Designing a minibinder against thioredoxin

The target was thioredoxin: MVDEITDATFEDETSEGVVLTDFWATWCGPCKMQSPVIDQLSEEMDDVKFTKMDVDQNQETARNLGIMAIPTLLIKKDGKIVDRLTGYTPKEKLEQILDQYTD

The starting binder was: NLKEEALEYSKENEPDDYEYHVEKIGEEKVEELMDKAVDKAVEKLEEEGEFEEDLSEEEIYLKILSYIAWLFREYVQ

A model of the two together, with the target as the first chain:
Amino acid sequence: MVDEITDATFEDETSEGVVLTDFWATWCGPCKMQSPVIDQLSEEMDDVKFTKMDVDQNQETARNLGIMAIPTLLIKKDGKIVDRLTGYTPKEKLEQILDQYTD
Amino acid sequence: NLKEEALEYSKENEPDDYEYHVEKIGEEKVEELMDKAVDKAVEKLEEEGEFEEDLSEEEIYLKILSYIAWLFREYVQ
Repeated sequence: MVDEITDATFEDETSEGVVLTDFWATWCGPCKMQSPVIDQLSEEMDDVKFTKMDVDQNQETARNLGIMAIPTLLIKKDGKIVDRLTGYTPKEKLEQILDQYTD
Repeated sequence: NLKEEALEYSKENEPDDYEYHVEKIGEEKVEELMDKAVDKAVEKLEEEGEFEEDLSEEEIYLKILSYIAWLFREYVQ
């Protein structure tokens, strides 16, 4: 339910519908807290595409977006960035935010 | 002190990550980056948190850790 994407696939995988991208890294404590929240929502919200990108393996996208903290959750709708959530976002707050962008 | 709380939290709750960073760049650099991360987190809280909602102590701490994680990636690459 959570698709792993890369610098090469980011634009194609995030171009349609409501898409959340979790920018994360393995040595990141707050990322370890965020990951199960994303997993849970990916099973609950069929109208959102959940993706993740390892910023150590894929350094260009995060740099181009000016990301300065991890985790960062980027929300696109039909290819356009509509929101950016810096740092850990609790499940209930994230669900509420994503509901703003879905029909 | 937010820096001391964040450092102590990292040592107690994420010891593997803390030890990894100390091994890679040394304890003095870890403390320097913690200090920079606290400054960045405070800057962001002043931009957003003061005008939107009070953040709990834990929420502030987690935001600091998010900036710490980002800053460390530039040194442990």

Every structure and outcome described here is a computed prediction, and none was measured in an experiment.

The first design made the substitution Leu65Phe in the binder's fourth helix, where the leucine rested against target Pro30. Binding with Leu65Phe was predicted to worsen. The complex could not be modelled with confidence, so the new contacts were unknown. Phenylalanine is larger and less pliable than leucine, and may have fitted poorly against the rigid proline ring.

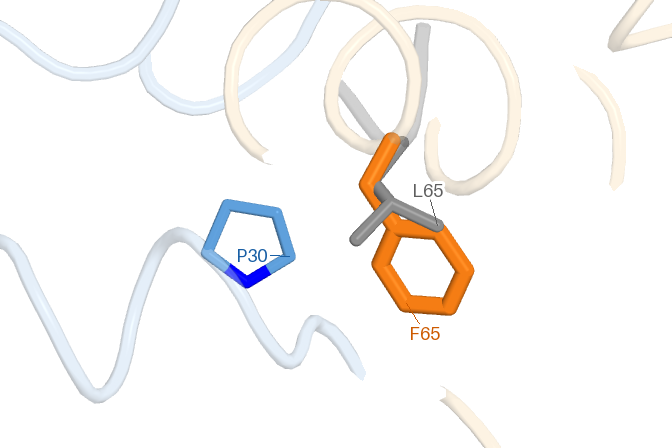
Leu65Phe beside target Pro30, with the old side chain in gray, the new one in orange and target residues in blue. These views use one predicted model apiece and draw its polar contacts as dashes; the text counts only contacts that most of the models share.

The second design applied Glu53Phe/Ala69Met to the starting binder. Glu53, in a loop, had no steady contact with the target, while binder Ala69, in the fourth helix, lay against target Cys28 and Ile70. Given these substitutions, predicted binding dropped. No reliable complex emerged. Methionine may have overfilled a space that suited alanine, although an exposed phenylalanine in the loop could also have been costly.

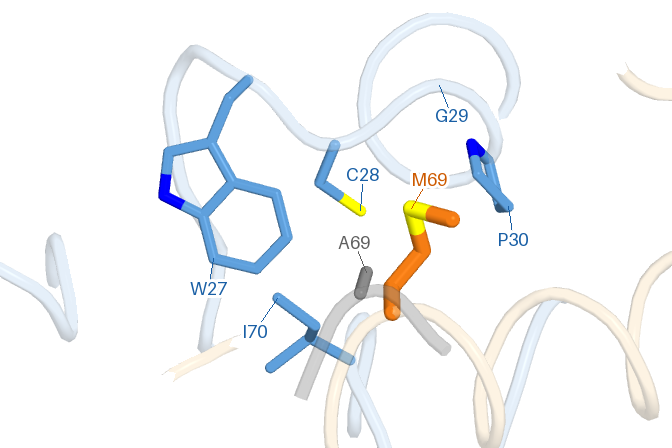
Ala69Met near target Trp27, Cys28, Pro30 and Ile70.

Next came Leu62Ile/Val76Lys, both in the fourth helix. Leu62 packed against target Met33 and Tyr88, and Val76 had no lasting partner on the target. The computed verdict on this variant was detrimental, and its placement was uncertain. Isoleucine branches closer to the backbone than leucine and might have met that hydrophobic patch less well, but its effect could not be separated from the lysine's.

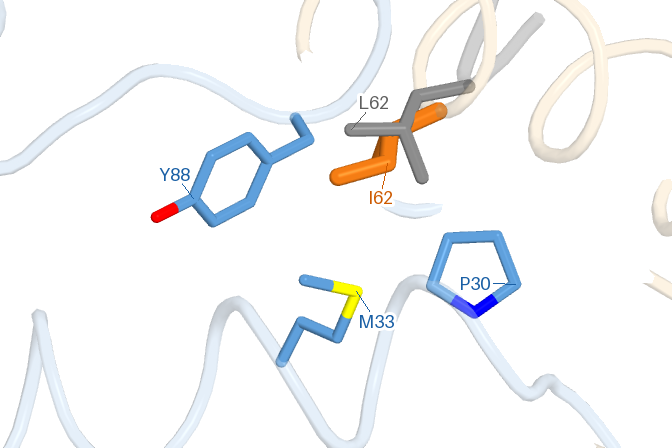
Leu62Ile with target Pro30, Met33 and Tyr88.

Ser66Ala/Tyr67Asn changed two neighbors in the same helix. Ser66 hydrogen-bonded to the backbone of target Ile70, partly through its own backbone, and Tyr67 lay across target Met68, Ala69 and Thr86. Relative to the running best, still the starting binder, the pair seemed in the model to disfavor complex formation. No dependable structure resulted. Losing either the serine hydroxyl or the broad aromatic ring could have been responsible.

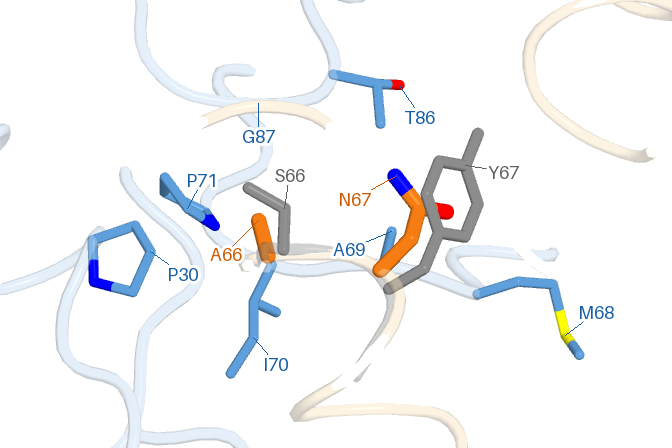
Ser66Ala/Tyr67Asn near target Met68, Ala69, Ile70 and Thr86.

Leu62Pro/Ser66Gly/Ala69Ile altered the binder residues that met target Met33 and Tyr88, the Ile70 backbone, and the Cys28 and Ile70 pair, respectively. With these substitutions, the binder's affinity was expected to fall. The model could not settle on a bound arrangement. Proline and glycine both tend to destabilize helices, and isoleucine added bulk at close quarters, so there were several plausible causes.

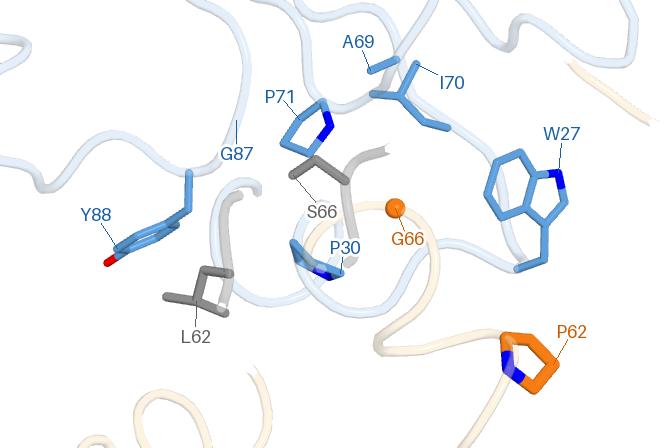
Ser66Gly and Leu62Pro near target Pro30, Ile70, Gly87 and Tyr88.

The next design was Asp17Glu/Ala69Ser/Leu71Met. Asp17, in the second helix, touched target Trp27 and formed a salt bridge with Lys32. Binder Ala69 sat against target Cys28 and Ile70, and Leu71 made no steady contact. Binding with this trio was predicted to improve, and it became the running best.

Glu17 stayed on Trp27 and exchanged the salt bridge for a hydrogen bond to the backbone of target Gly29. Ser69 kept the alanine's partners and added Trp27, while Met71 remained out of contact. Elsewhere, binder Lys44 reached target Met68, and binder Arg73 lost a salt bridge to target Asp56. Ser66 gave up a hydrogen bond to the target's Ile70 backbone, but gained one to the Tyr88 backbone and packed against Gly87. The binder may have seated itself more snugly, though no single substitution could be credited.

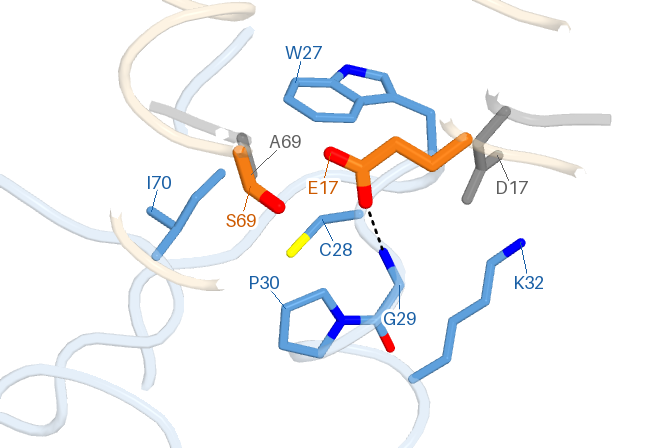
Asp17Glu and Ala69Ser with target Trp27, Cys28, Gly29, Lys32 and Ile70.

Trp70Tyr was then tried on this new running best. The tryptophan, in the fourth helix, contacted target Val55, Ile67, Met68, Ala69 and Ile70, and hydrogen-bonded to the Ile67 backbone. Given Trp70Tyr, predicted binding dropped sharply, and no trustworthy complex was found. Tyrosine is also aromatic and can donate a hydrogen bond, but its single ring probably covered too little of this largely hydrophobic site.

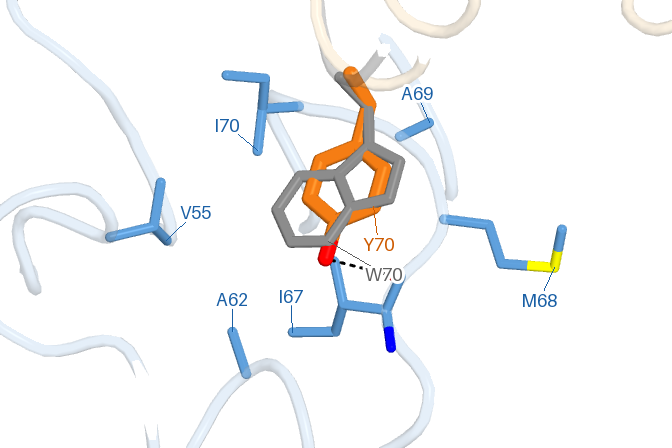
Trp70Tyr among target Val55, Ala62, Ile67, Met68, Ala69 and Ile70.

Glu17Ser/Leu62Phe replaced the glutamate that reached target Trp27 and Gly29, along with the leucine on target Met33 and Tyr88. The computed verdict was strongly detrimental, with no well-defined bound position. Serine may have been too short to reach the Gly29 backbone, or phenylalanine too bulky for the leucine's place.

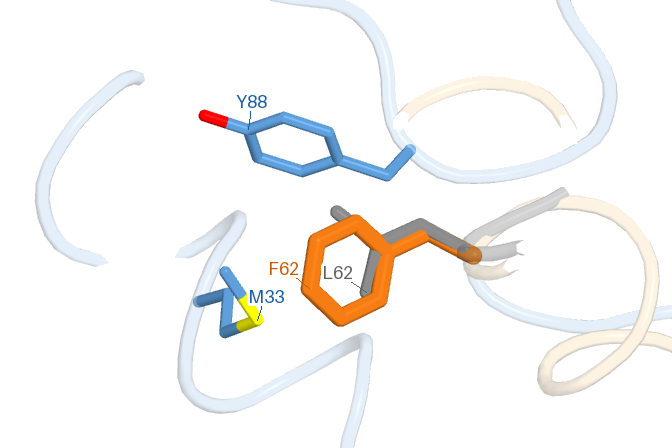
Leu62Phe beside target Met33 and Tyr88.

Tyr67Asn was next tested alone, removing the ring that lay over target Met68, Ala69 and Thr86. Relative to the running best, it seemed in the model to strongly disfavor complex formation. Although the new contacts could not be determined, this design showed that the asparagine was costly even with Ser66 intact. A small polar side chain probably could not replace the tyrosine's broad packing surface.

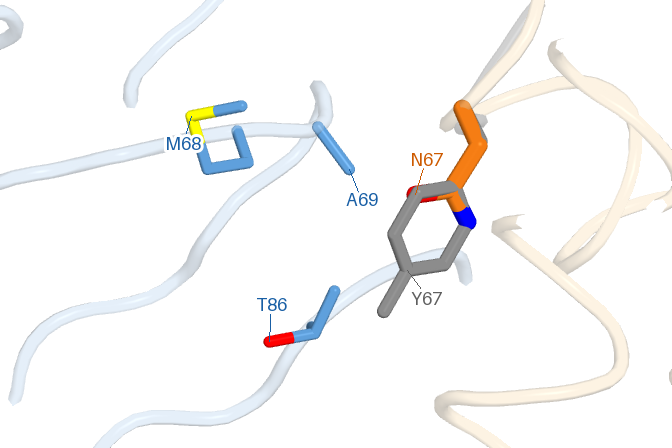
Tyr67Asn with target Met68, Ala69 and Thr86.

Lys63Arg changed a fourth-helix lysine that hydrogen-bonded to the backbone of target Thr86. With the binder carrying it, affinity was expected to fall steeply. No confident structure was available to show why. Since both residues are positive, charge alone was evidently not enough, and arginine's wide, flat tip may have fitted the target's backbone less well than lysine's compact amine.

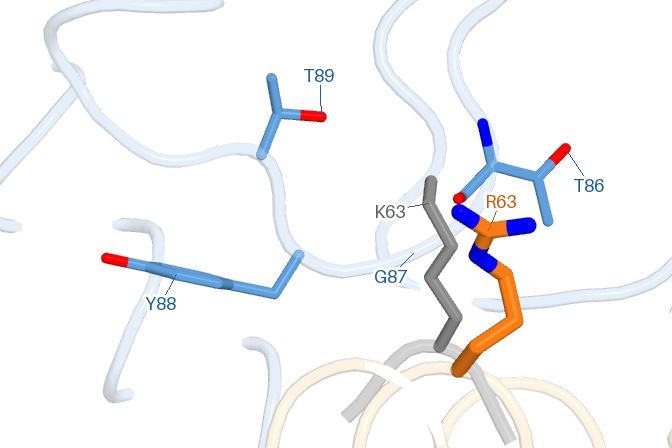
Lys63Arg beside target Thr86, Gly87, Tyr88 and Thr89.

Trp70Leu put an aliphatic side chain in place of the tryptophan that spanned target Val55 and Ile67 through Ile70. Binding with Trp70Leu was predicted to worsen greatly, and the binder's position was unresolved. Leucine is hydrophobic, but it is much smaller and its side chain cannot hydrogen-bond to Ile67. As with tyrosine, incomplete filling of the site was a likely cause.

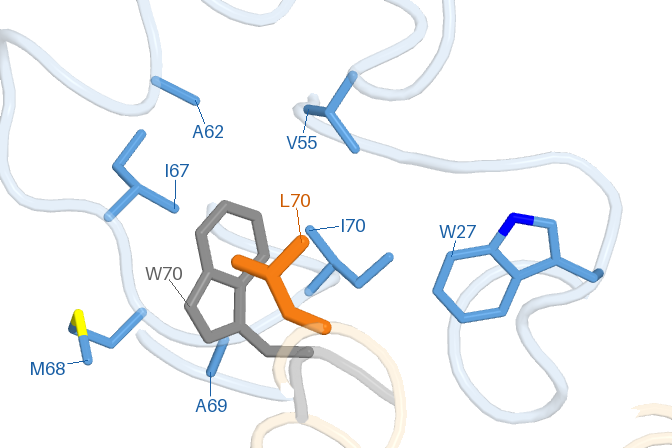
Trp70Leu with target Val55 and Ile67 through Ile70.

Glu53Gly/Leu55Phe/Tyr67Leu combined two loop substitutions with one in the fourth helix. In the running best, Glu53 formed a salt bridge with target Lys93, Leu55 had no steady contact, and Tyr67 covered target Met68, Ala69 and Thr86. Given all three, predicted binding dropped a long way, leaving no reliable complex. Loss of the aromatic ring would agree with the Tyr67Asn result, but the missing salt bridge or a more flexible loop could also have mattered.

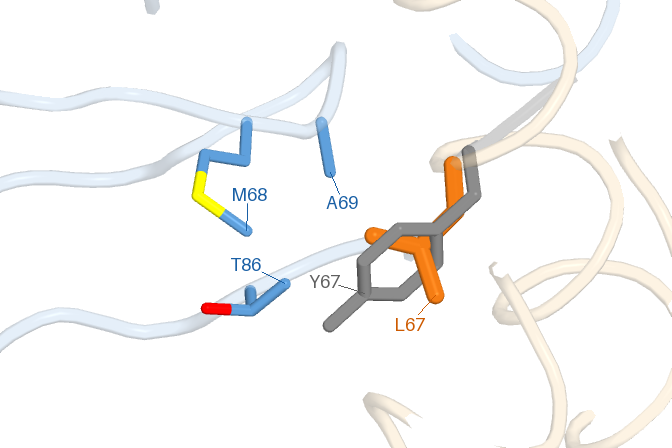
Tyr67Leu beside target Met68, Ala69 and Thr86.

Leu62Met/Trp70Phe changed both the leucine on target Met33 and Tyr88 and the tryptophan in the site around target Ile67. The computed verdict on this variant was severely detrimental, and its contacts remained uncertain. Phenylalanine lacks tryptophan's size and its ring NH, so the result fitted the earlier substitutions at binder position 70. The methionine's share was unknown.

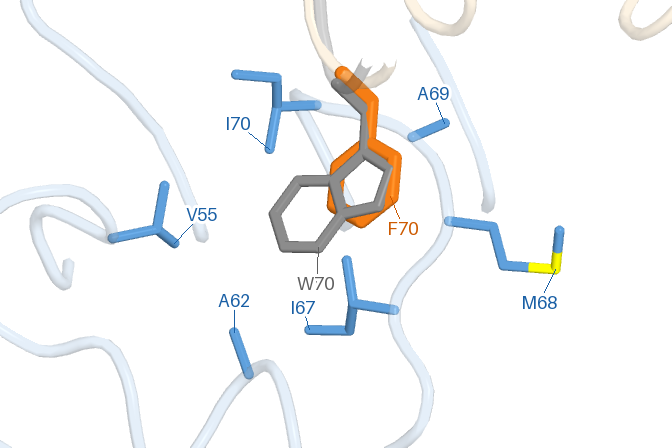
Trp70Phe among target Val55, Ala62, Ile67, Met68 and Ile70.

Arg73His lay toward the end of the fourth helix, where the arginine packed against target Trp27 and Val55 and hydrogen-bonded to the Val55 backbone. Relative to the running best, it seemed in the model to favor complex formation, and it was carried forward. His73 kept both packing partners and made contact with target Asp56, which took the place of Val55 as its hydrogen-bond partner. A compact ring with polar nitrogens may have suited this partly hydrophobic, partly acidic spot better than a long, flexible chain.

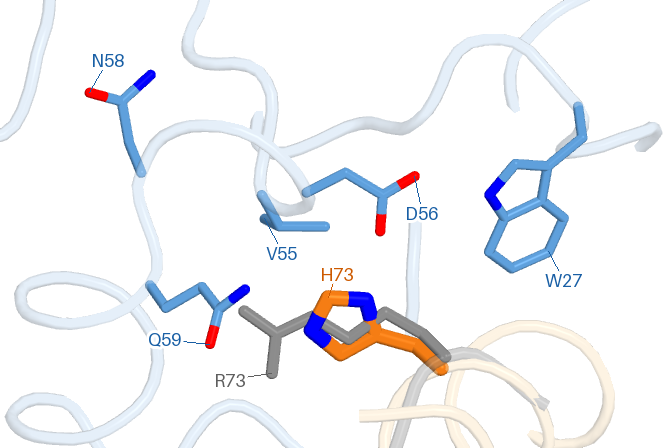
Arg73His with target Trp27, Val55 and Asp56.

Tyr20Lys/His73Arg replaced a second-helix tyrosine that leaned on target Trp27, and the histidine that touched target Trp27, Val55 and Asp56. With both in the binder, affinity was expected to fall markedly. The complex could not be placed with any certainty. Restoring arginine presumably undid the previous gain, and the size of the drop suggested that losing the tyrosine ring beside Trp27 added to the cost.

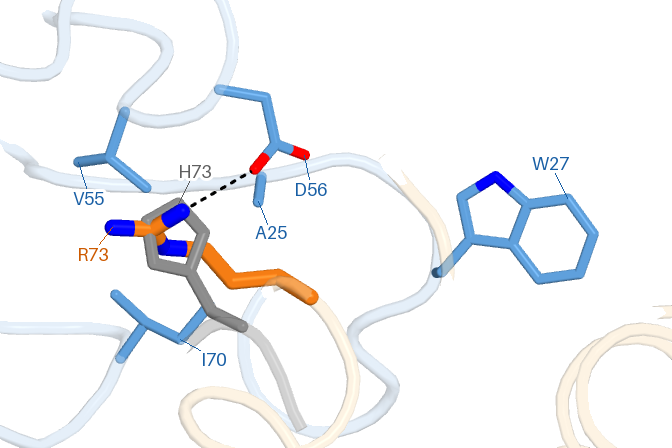
His73Arg near target Trp27, Val55 and Asp56.

Leu7Ile/Lys44Met involved the first and third helices. Leu7 had no steady target contact, whereas Lys44 rested on target Met68. Binding with this pair was predicted to improve, making it the running best. Ile7 stayed out of contact and Met44 still packed against Met68, so the contacts alone did not explain the gain. An uncharged, hydrophobic side chain may have been a better neighbor for the target's methionine, but Ile7 could also have helped through the binder's own fold.

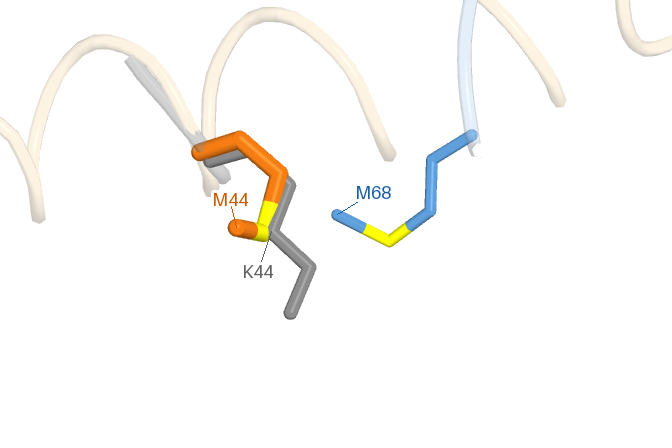
Lys44Met beside target Met68.

Asp16Glu/Trp70Tyr followed. Asp16, in the second helix, had no regular target partner. Trp70 now touched target Ala62 as well as Val55 and Ile67 through Ile70, and retained its hydrogen bond to Ile67. Given these substitutions, predicted binding dropped heavily. Glu16 gained a salt bridge with target Lys32. Tyr70 kept the hydrogen bond and the packing along Ile67 through Ile70, but no longer reached Val55 or Ala62. This suggested that tryptophan's reach across the site mattered, and that neither the retained hydrogen bond nor a new salt bridge could compensate.

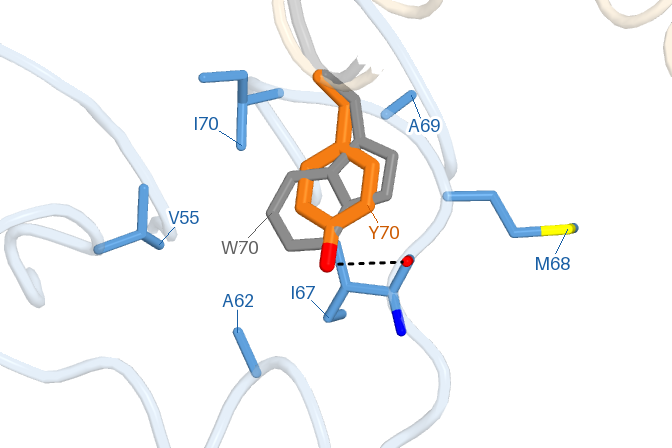
Trp70Tyr with target Val55, Ala62 and Ile67 through Ile70.

Trp70Tyr/Tyr75Leu paired the same replacement of tryptophan, with its contacts from target Val55 to Ile70, with a substitution at a fourth-helix tyrosine that had no steady target contact. The computed verdict was strongly detrimental, and no credible complex was obtained. The smaller ring at position 70 was the likeliest cause, since Trp70Tyr had also fared very poorly alone.

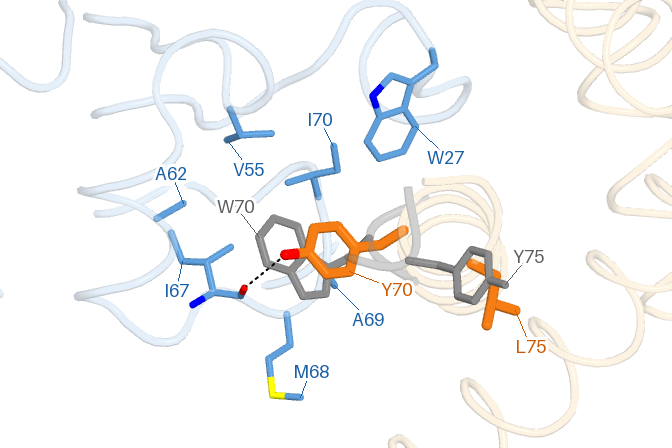
Trp70Tyr/Tyr75Leu near target Trp27, Val55, Ala62 and Ile67.

The best design overall carried Leu7Ile/Asp17Glu/Lys44Met/Ala69Ser/Leu71Met/Arg73His. It was predicted to bind far better than the starting binder, with a confidently modelled interface.

Its sequence was: NLKEEAIEYSKENEPDEYEYHVEKIGEEKVEELMDKAVDKAVEMLEEEGEFEEDLSEEEIYLKILSYISWMFHEYVQ

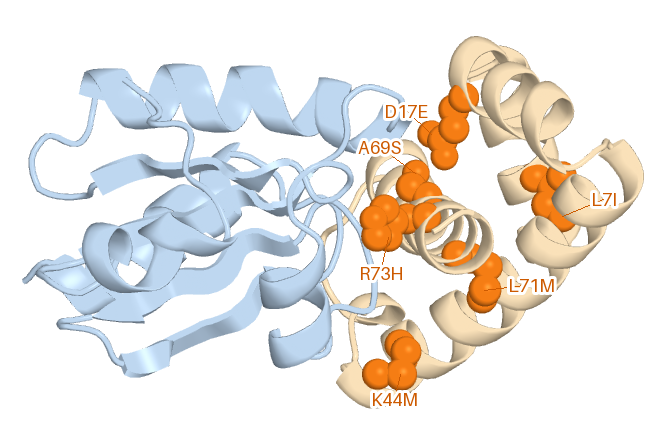
The whole final complex, with the target in pale blue, the binder in pale orange and the side chains that differ from the start as orange spheres.

The predictions favored an interface carried by the binder's fourth helix. They most clearly preferred tryptophan at position 70, reaching target Val55 and Ala62 while hydrogen-bonding to the Ile67 backbone. They also favored tyrosine at 67 over target Met68, Ala69 and Thr86, lysine at 63 against the target's Thr86 and Tyr88 backbone, and leucine at 65 on target Pro30. Histidine was preferred to arginine at 73, beside target Trp27 and Val55, although its hydrogen bond went to the Val55 backbone in the final model rather than to Asp56.

Other preferences were less certain because they came only from combined substitutions. These were leucine at 62 on target Met33 and Tyr88, serine at 66 along the target's backbone, and a small residue such as serine at 69 against target Cys28. The same caution applied to Glu17 and Tyr20 around target Trp27, and to Met44 on target Met68.

The predictions argued against smaller side chains at binder positions 67 and 70, phenylalanine at 65 and arginine at 63, and more tentatively against bulk at 69 or helix-breaking residues along the contact face. Even chemically similar replacements were often costly, so this target appeared to favor a close match of shape as well as chemistry.